The target was an Rrf2 family transcriptional regulator from Fretibacterium, possibly a single domain of the full protein.

Target sequence: MKLSTTTRYGLRALSDLCAQDGDGPVAVSDIARRQDIPANYLEQLFARLRRGNILRSVRGAQGGYLLARPAGEITIAEVVDALGESIAFGDCQTEAGCKNAPDCPTFHLWRKVKNSIDEILTTTTLEALIRDGMFLGGGDVAGKDSDSL

Starting design, a 68-residue minibinder: PPSPAEEAAMDRYIQELADYLVSKYIAGISFSIIRRILRKISPLFPNPADFRDLRRRVYRRVAAIAAQ

Modelled complex:
């Protein structure tokens, strides 16, 4: 089964960077070493996060990356979007698959469901995700305990 | 009572929504967030059996992935 490594690695790298908060810019090579992520791949992810206004870069020998905004102001939806993963429950899934929208019996249900999902994903912050331990571990889900169900 | 066409539309919708939620779990969105989503949408289903079907499909697939 193929897993999306982009989002998983991106979130792990952001968590690592946040743990270094207050010590100035964090070098990609240091994060790559600590998280066992190929440095060139992590540079690509961080370039995406910079373009998405999640990270900002600092040049020079003591340079690296910082959060562009406080972790409490960065949403999970923004991070996943910057990394190129679709977070939206498709606006047109029911409409494209139901020729009778808005007369389709499920049309109003999926609109309400979509709005509810969007609300949760656009209000859950990077800070909350990291603080509450809501990440899956890297390659070890340890997912036979109750927390992984 | 729903017609066969309405039942088929609901079944397709449940499958698409389950696929979506599982795909976010695979992408690294925690199961706690998936559970929050499920709790929030539960009351939106006119027939609670349809929500229970959705939840069962999601939980089964997440458990299978977590066991790997």
């Amino acid at each position: 089964m193929k897993l999306s490594t982009t989002t998983r690695y991106g979130l792990r790298a952001l968590s690592d960077l946040c743990a270094q908060d207050g010590d100035g810019p964090v070098a990609v090579s240091d994060i790559a070493r600590r998280q066992d992520i190929p440095a060139n791949y992590l540079e690509q992810l961080f370039a995406r996060l910079r373009r998405g206004n999640i990270l900002r870069s600092v040049r020079g020998a003591q340079g690296g990356y910082l959060l562009a905004r406080p972790a409490g102001e960065i949403t999970i939806a923004e991070v996943v979007d910057a990394l190129g993963e679709s977070i939206a429950f498709g606006d047109c899934q029911t409409e494209a698959g139901c020729k009778n929208a808005p007369d389709c019996p499920t049309f109003h249900l999926w609109r309400k469901v979509k709005n509810s999902i969007d609300e949760i994903l656009t209000t859950t912050t990077l800070e909350a995700l990291i603080r509450d331990g809501m990440f899956l571990g890297g390659g070890d889900v340890a997912g036979k305990d109750s927390d992984s169900l | 009572p729903p017609s066969p066409a309405e039942e088929a539309a609901m079944d397709r919708y449940i499958q698409e929504l389950a696929d979506y939620l599982v795909s976010k779990y695979i992408a690294g969105i925690s199961f706690s967030i998936i559970r929050r989503i499920l709790r929030k949408i539960s009351p939106l289903f006119p027939n609670p059996a349809d929500f229970r079907d959705l939840r069962r499909r999601v939980y089964r697939r997440v458990a299978a992935i977590a066991a790997q």

The site centered on a helical stretch of the target from Thr106 to Leu121 and a loop from Glu85 to Phe89, with Arg8 and Met134 also taking part. The binder met it mainly with its first two helices. All structures and binding outcomes here were computed, not measured in a laboratory. Each mutant was compared with the best design so far, called the incumbent.

## Mutant 1: E6Q

The E6Q mutant was built from the starting design and was predicted to bind about equally well. Glu6, early in the binder's first helix, had rested against target Pro105, whereas Gln6 made no lasting contact. Neither that contact nor the charge seemed to matter much, and Glu6 stayed.

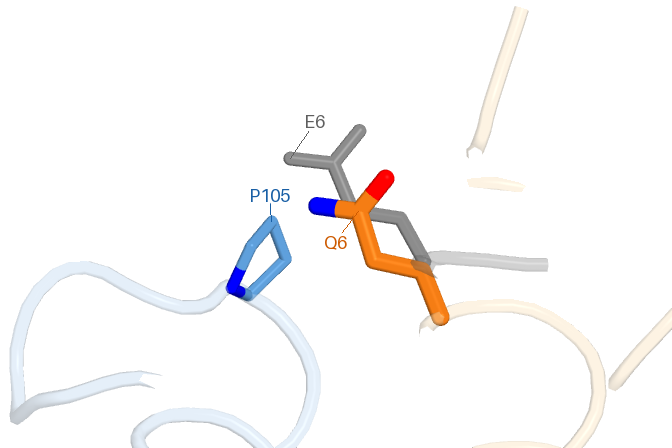
E6Q beside target Pro105, with the old side chain in gray, the new one in orange and target residues in blue. Each close-up shows one of several predicted models, with close polar atoms joined by dashes; the text follows the consensus of the predictions, so the two can differ.

## Mutant 2: L44Y and A66K

Relative to the incumbent, L44Y with A66K strengthened the predicted interaction. In the second helix, Tyr44 kept the leucine's packing against target Lys112 and Val113 and added a hydrogen bond to Ser116, as suits a ring tipped with a hydroxyl. In the third helix, Ala66 had only grazed target Gly143 and Lys144, while the longer Lys66 formed a salt bridge with Asp145. Either change could have helped, and both were carried forward.

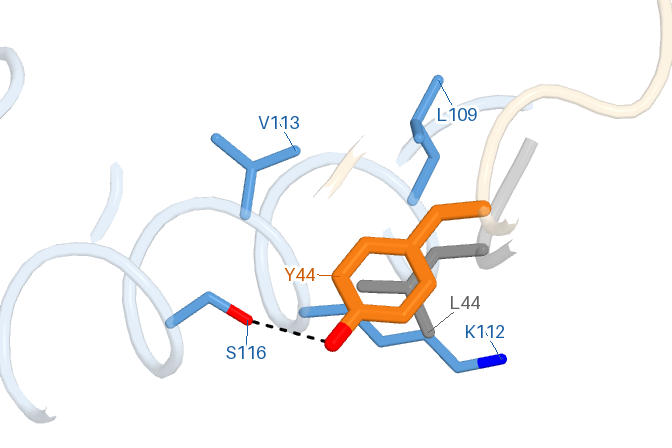
L44Y with target Leu109, Lys112, Val113 and Ser116.

## Mutant 3: A27R

The A27R mutant was a far weaker predicted binder than the incumbent. Ala27, at the end of the first helix, had nestled against target Thr7 and Glu85, its backbone hydrogen-bonded to that of Arg8. With arginine, no reliable binding arrangement emerged. Such a close backbone approach probably left no room for a long side chain, even with an acidic partner nearby.

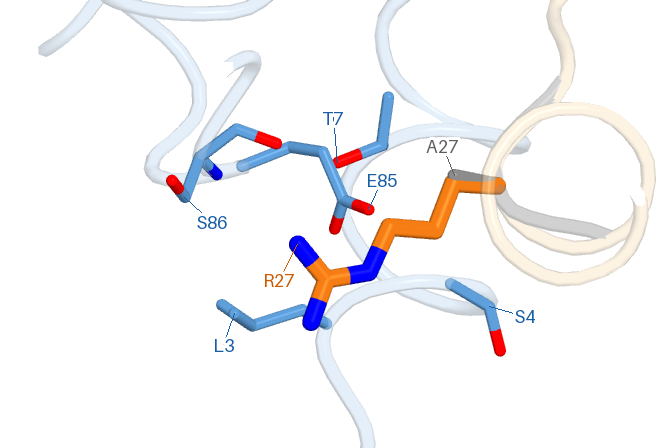
A27R laid onto the incumbent's pose, near target Ser4, Thr7, Glu85 and Ser86.

## Mutant 4: Y20M and I37N

Given Y20M and I37N, the mutant was expected to fall far short of the incumbent. Tyr20 in the first helix had lain against target Ile87, Ala88, Phe89 and Ile117 and hydrogen-bonded to the Ile87 backbone. Ile37 in the second helix had covered target Ile117 and Ile120. The mutant could not be placed on the target with confidence. Methionine lacks the ring and hydroxyl, and asparagine is a poor match for isoleucines, so either could have been responsible.

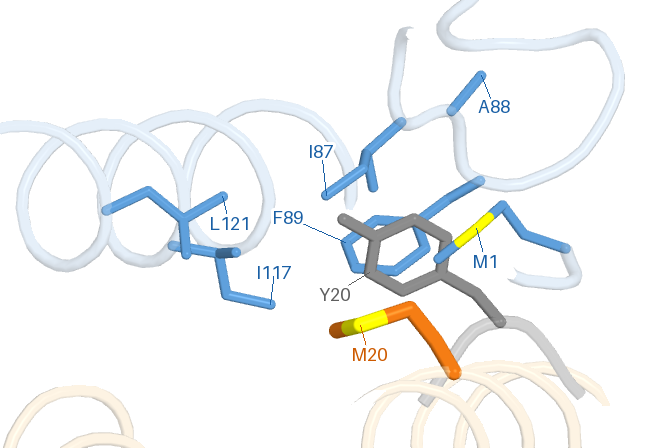
Y20M with target Ile87, Ala88, Phe89 and Ile117.

## Mutant 5: Y20E

For predicted binding, Y20E was strongly unfavorable. Of the tyrosine's partners, Glu20 retained only target Phe89, and its hydrogen bond went to the backbone of Gly90 instead of Ile87. The binder shifted: its Lys24 lost a salt bridge to target Glu85 and a hydrogen bond to the Ser86 backbone, and its Ala27 left target Thr7. A carboxylate apparently could not replace an aromatic ring on this largely nonpolar patch.

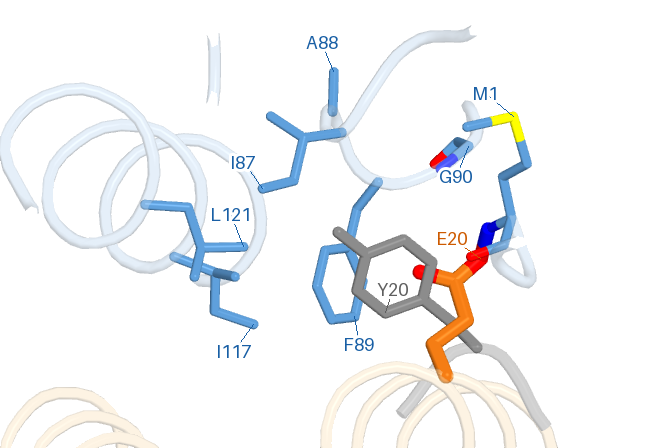
Y20E with target Ile87, Ala88, Phe89, Gly90 and Ile117.

## Mutant 6: R55N

The R55N mutant, built from the incumbent, was the stronger binder in the prediction. Position 55 in the third helix touched the target's terminal Leu149 both as arginine and as asparagine, so the contacts did not explain the gain. Asn55 was carried forward.

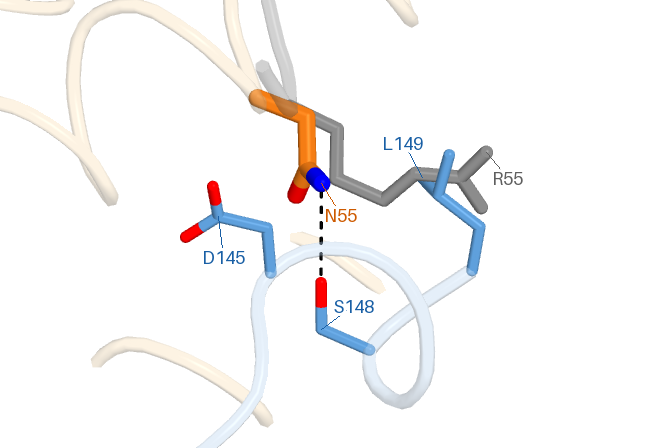
R55N with target Asp145, Ser148 and Leu149.

## Mutant 7: I33E and I41K

Relative to the incumbent, I33E with I41K made the modelled interaction much weaker. Both isoleucines lay on the binding face of the second helix, Ile33 against target Leu129 and Ile41 against Val113. No dependable complex was found for the mutant. Burying charges against hydrocarbon side chains is costly and was a likely cause, though this pair did not separate the two mutations.

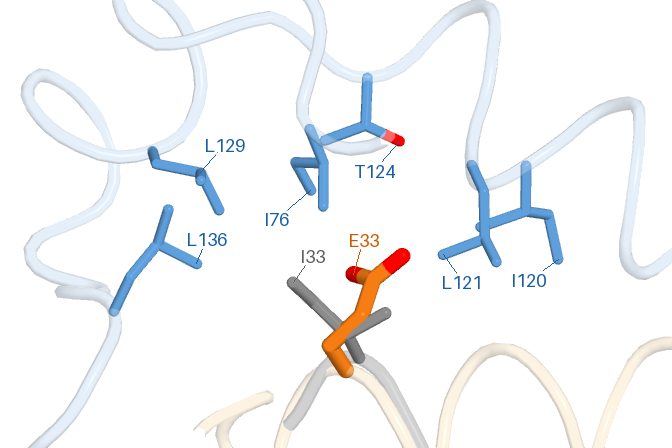
I33E laid onto the incumbent's pose, among target Ile76, Ile120, Thr124 and Leu129.

## Mutant 8: A27V and K40Y

The mutant carrying A27V and K40Y was predicted to be a much weaker binder than the incumbent. Ala27 had sat against target Thr7 and Glu85, and Lys40 in the second helix against Ile120. The mutant's position on the target was left uncertain. Branched valine may have crowded the backbone pairing with target Arg8, consistent with the arginine result, but the ring at position 40 could also have been responsible.

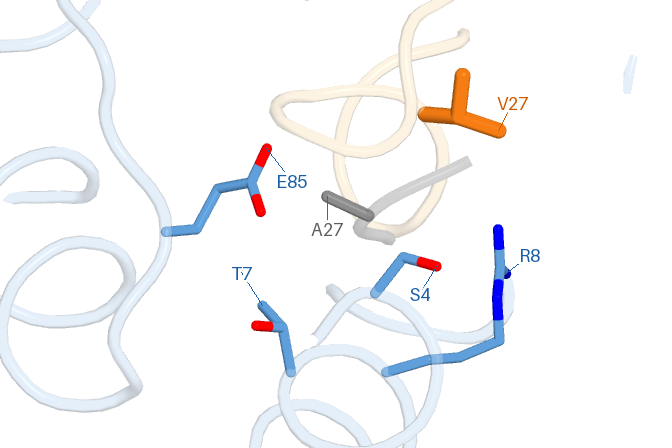
A27V laid onto the incumbent's pose, near target Ser4, Thr7, Arg8 and Glu85.

## Mutant 9: Y25F and K40E

With Y25F and K40E, binding was expected to fall well below the incumbent's. Tyr25 in the first helix had touched target Val141 and hydrogen-bonded to Arg8 through its backbone; Phe25 held no stable contact. Lys40 had packed against target Ile120, whereas Glu40 only brushed Ser116 and Ile120. Binder Ile29 traded target Val80 for Ile76, while binder Ala27 and Ile33 lost target Glu85 and Leu129, respectively. Repulsion between Glu40 and nearby target Glu119 was plausible, but neither mutation was tested alone.

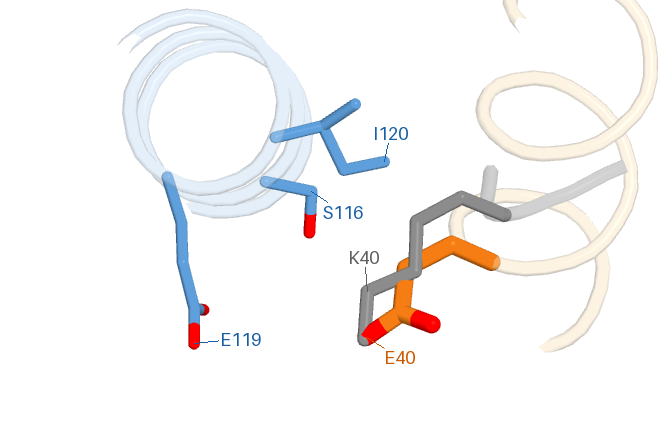
K40E with target Ser116, Glu119 and Ile120.

## Mutant 10: Y44N

The computed effect of Y44N was strongly unfavorable. Like the tyrosine, Asn44 touched target Lys112 and hydrogen-bonded to Ser116, yet the binder moved. Its Ile26 and Ala27 lost their backbone bonds to target Arg8, and its Tyr20 left Ala88. New hydrogen bonds from binder Ser30 and Ser32 to target Asp132 did not compensate. The Ser116 bond alone was evidently insufficient, and a shorter side chain may have made it only by displacing the binder.

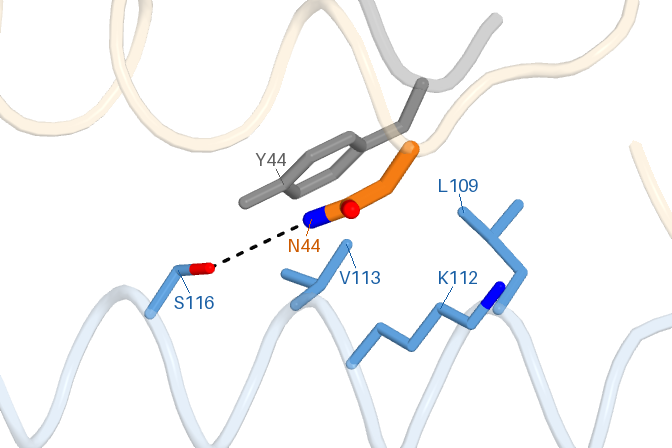
Y44N with target Leu109, Lys112, Val113 and Ser116.

## Mutant 11: K24N

The K24N mutant was made from the incumbent and was by far the weaker predicted binder. Lys24 in the first helix had formed a salt bridge with target Glu85, hydrogen-bonded to the Ser86 backbone and lain against Ile87. Asn24 touched only target Leu3. The binder slid, losing the backbone bonds to target Arg8, and its Tyr20 exchanged target Ala88 for Met1. Lysine's reach and positive charge probably anchored this end of the helix.

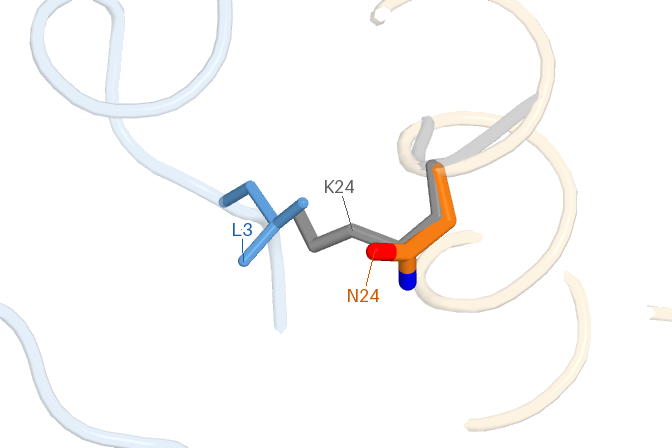
K24N near target Leu3, with the old binder laid onto the new pose.

## Mutant 12: K66M

Compared with the incumbent, K66M weakened the predicted interaction. Lys66, by now modelled against target Val141, gave way to a methionine touching Leu149. Binder Glu16 and Leu17 gained contacts with target Phe89 and Trp110, respectively, but the distant backbone bonds to Arg8 disappeared. Lysine's charge may have suited the target's aspartate-rich tail, although its changing partners argued against a particular salt bridge as the reason.

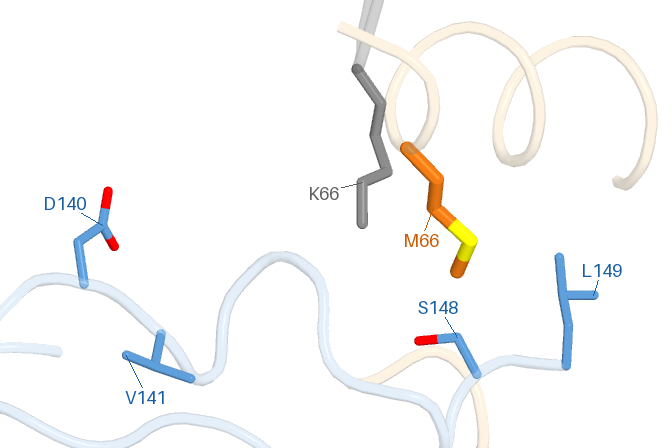
K66M with target Asp140, Val141, Ser148 and Leu149.

## Mutant 13: Y13F

The Y13F mutant was a stronger predicted binder than the incumbent. Tyr13 in the first helix had contacted target Thr106 and Trp110. Phe13 kept both and also reached Phe89, Leu109 and Val113. Without a hydroxyl to bury, the ring seemed to settle more fully into this hydrophobic pocket. Phe13 was carried forward.

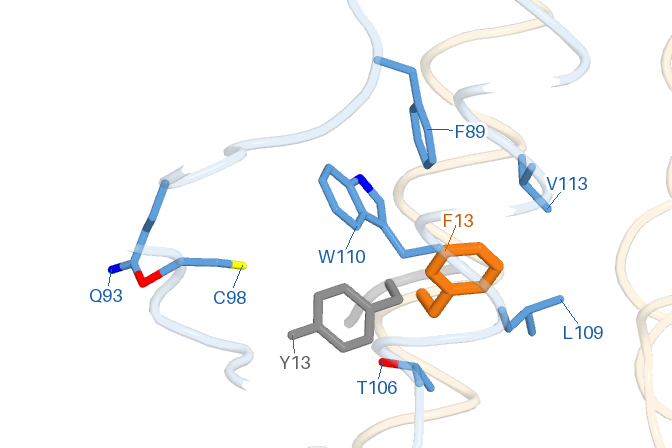
Y13F among target Phe89, Thr106, Leu109, Trp110 and Val113.

## Mutant 14: L17F and Y44L

Given L17F and Y44L, the mutant was expected to trail the incumbent by a wide margin. In the first helix, Phe17 kept the leucine's contacts with target Phe89 and Val113 and added Ile117. Leu44 still met target Lys112 and Val113 but lacked the hydrogen bond to Ser116. The binder shifted, pulling its Met10, Phe13 and Tyr20 off target Thr106, Phe89 and Ala88, respectively, despite gains that included a salt bridge from its Lys40 to target Glu119. Leu44 had been tolerated in the starting design, so crowding by Phe17 was a suspect, though unproven.

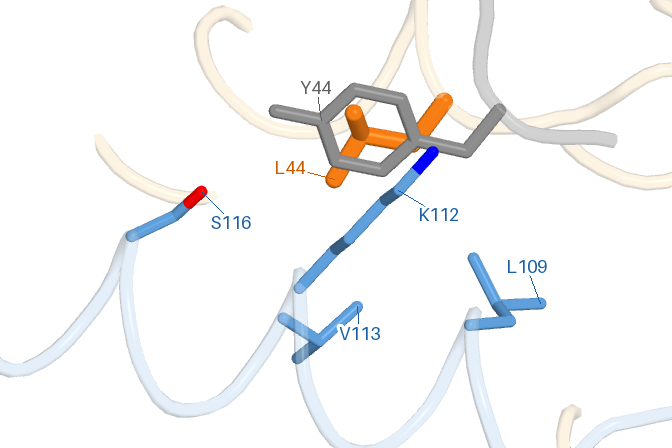
Y44L with target Leu109, Lys112, Val113 and Ser116.

## Mutant 15: A9K and S32T

Together, A9K and S32T were unfavorable for modelled binding. Ala9 in the first helix had packed against target Pro105, but Lys9 merely skimmed Cys104 and Thr106. Ser32 in the second helix had contacted target Met134 and bonded to Asp147 through its backbone; Thr32 kept only a faint touch on Met134. Binder Glu6, Met10 and Ile26 also lost target Pro105, Thr106 and Arg8, respectively. Either larger side chain may have pushed the surfaces apart.

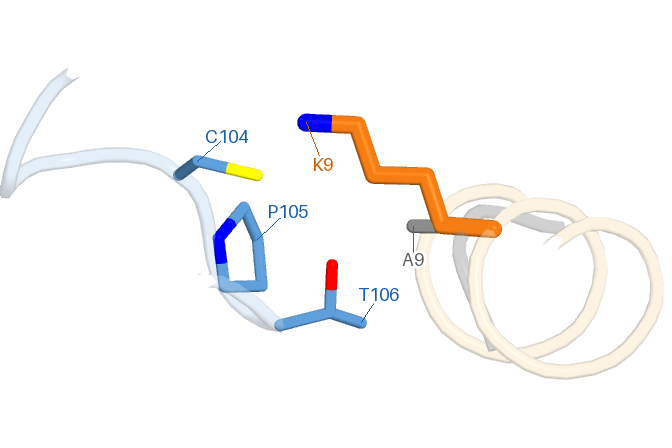
A9K with target Cys104, Pro105 and Thr106.

## Mutant 16: I41K

The I41K mutant, built from the incumbent, was predicted to bind far more weakly. Ile41 had packed against target Val113, and with lysine no credible bound pose remained. The likely cause was a charge placed on a hydrophobic surface, close to target Lys112. This mutation could therefore account for the earlier I33E and I41K result, leaving the effect of I33E unknown.

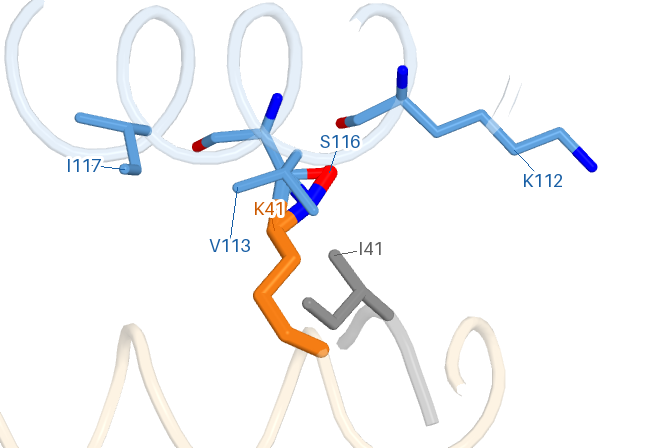
I41K laid out with target Lys112, Val113, Ser116 and Ile117.

## The resulting design

The best design was mutant 13, carrying Y13F, L44Y, R55N and A66K. It was predicted to bind far better than the starting design, with a confidently modelled interface.

Final sequence: PPSPAEEAAMDRFIQELADYLVSKYIAGISFSIIRRILRKISPYFPNPADFRDLNRRVYRRVAAIKAQ

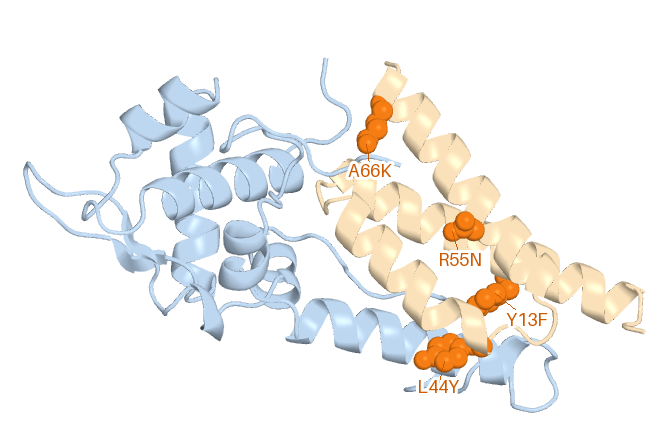
The whole final complex, with the target in pale blue, the binder in pale orange and side chains that differ from the start as orange spheres.

## What the target wanted

The predictions favored a hydrophobic binder face over target Phe89, Leu109, Trp110, Val113, Ile117 and Ile120. Single mutations supported phenylalanine over tyrosine at binder position 13, a nonpolar side chain at 41, and tyrosines at 20 and 44, where a ring could pack while its hydroxyl made a hydrogen bond. Binder Leu17, Ile33 and Ile37 completed this face, though they were changed only in pairs.

At the edge, the predictions favored Lys24 reaching target Glu85 and the Ser86 backbone, and a small Ala27 allowing backbone pairing with Arg8, which several weaker mutants lost. Lysine over methionine at binder position 66 and asparagine over arginine at 55 were also preferred, for less clear reasons.

The changes to avoid, by these predictions, were charges in the hydrophobic face, bulk at position 27, and short polar replacements for Lys24 or Tyr44. New contacts generally did not make up for shifting the binder off these anchors.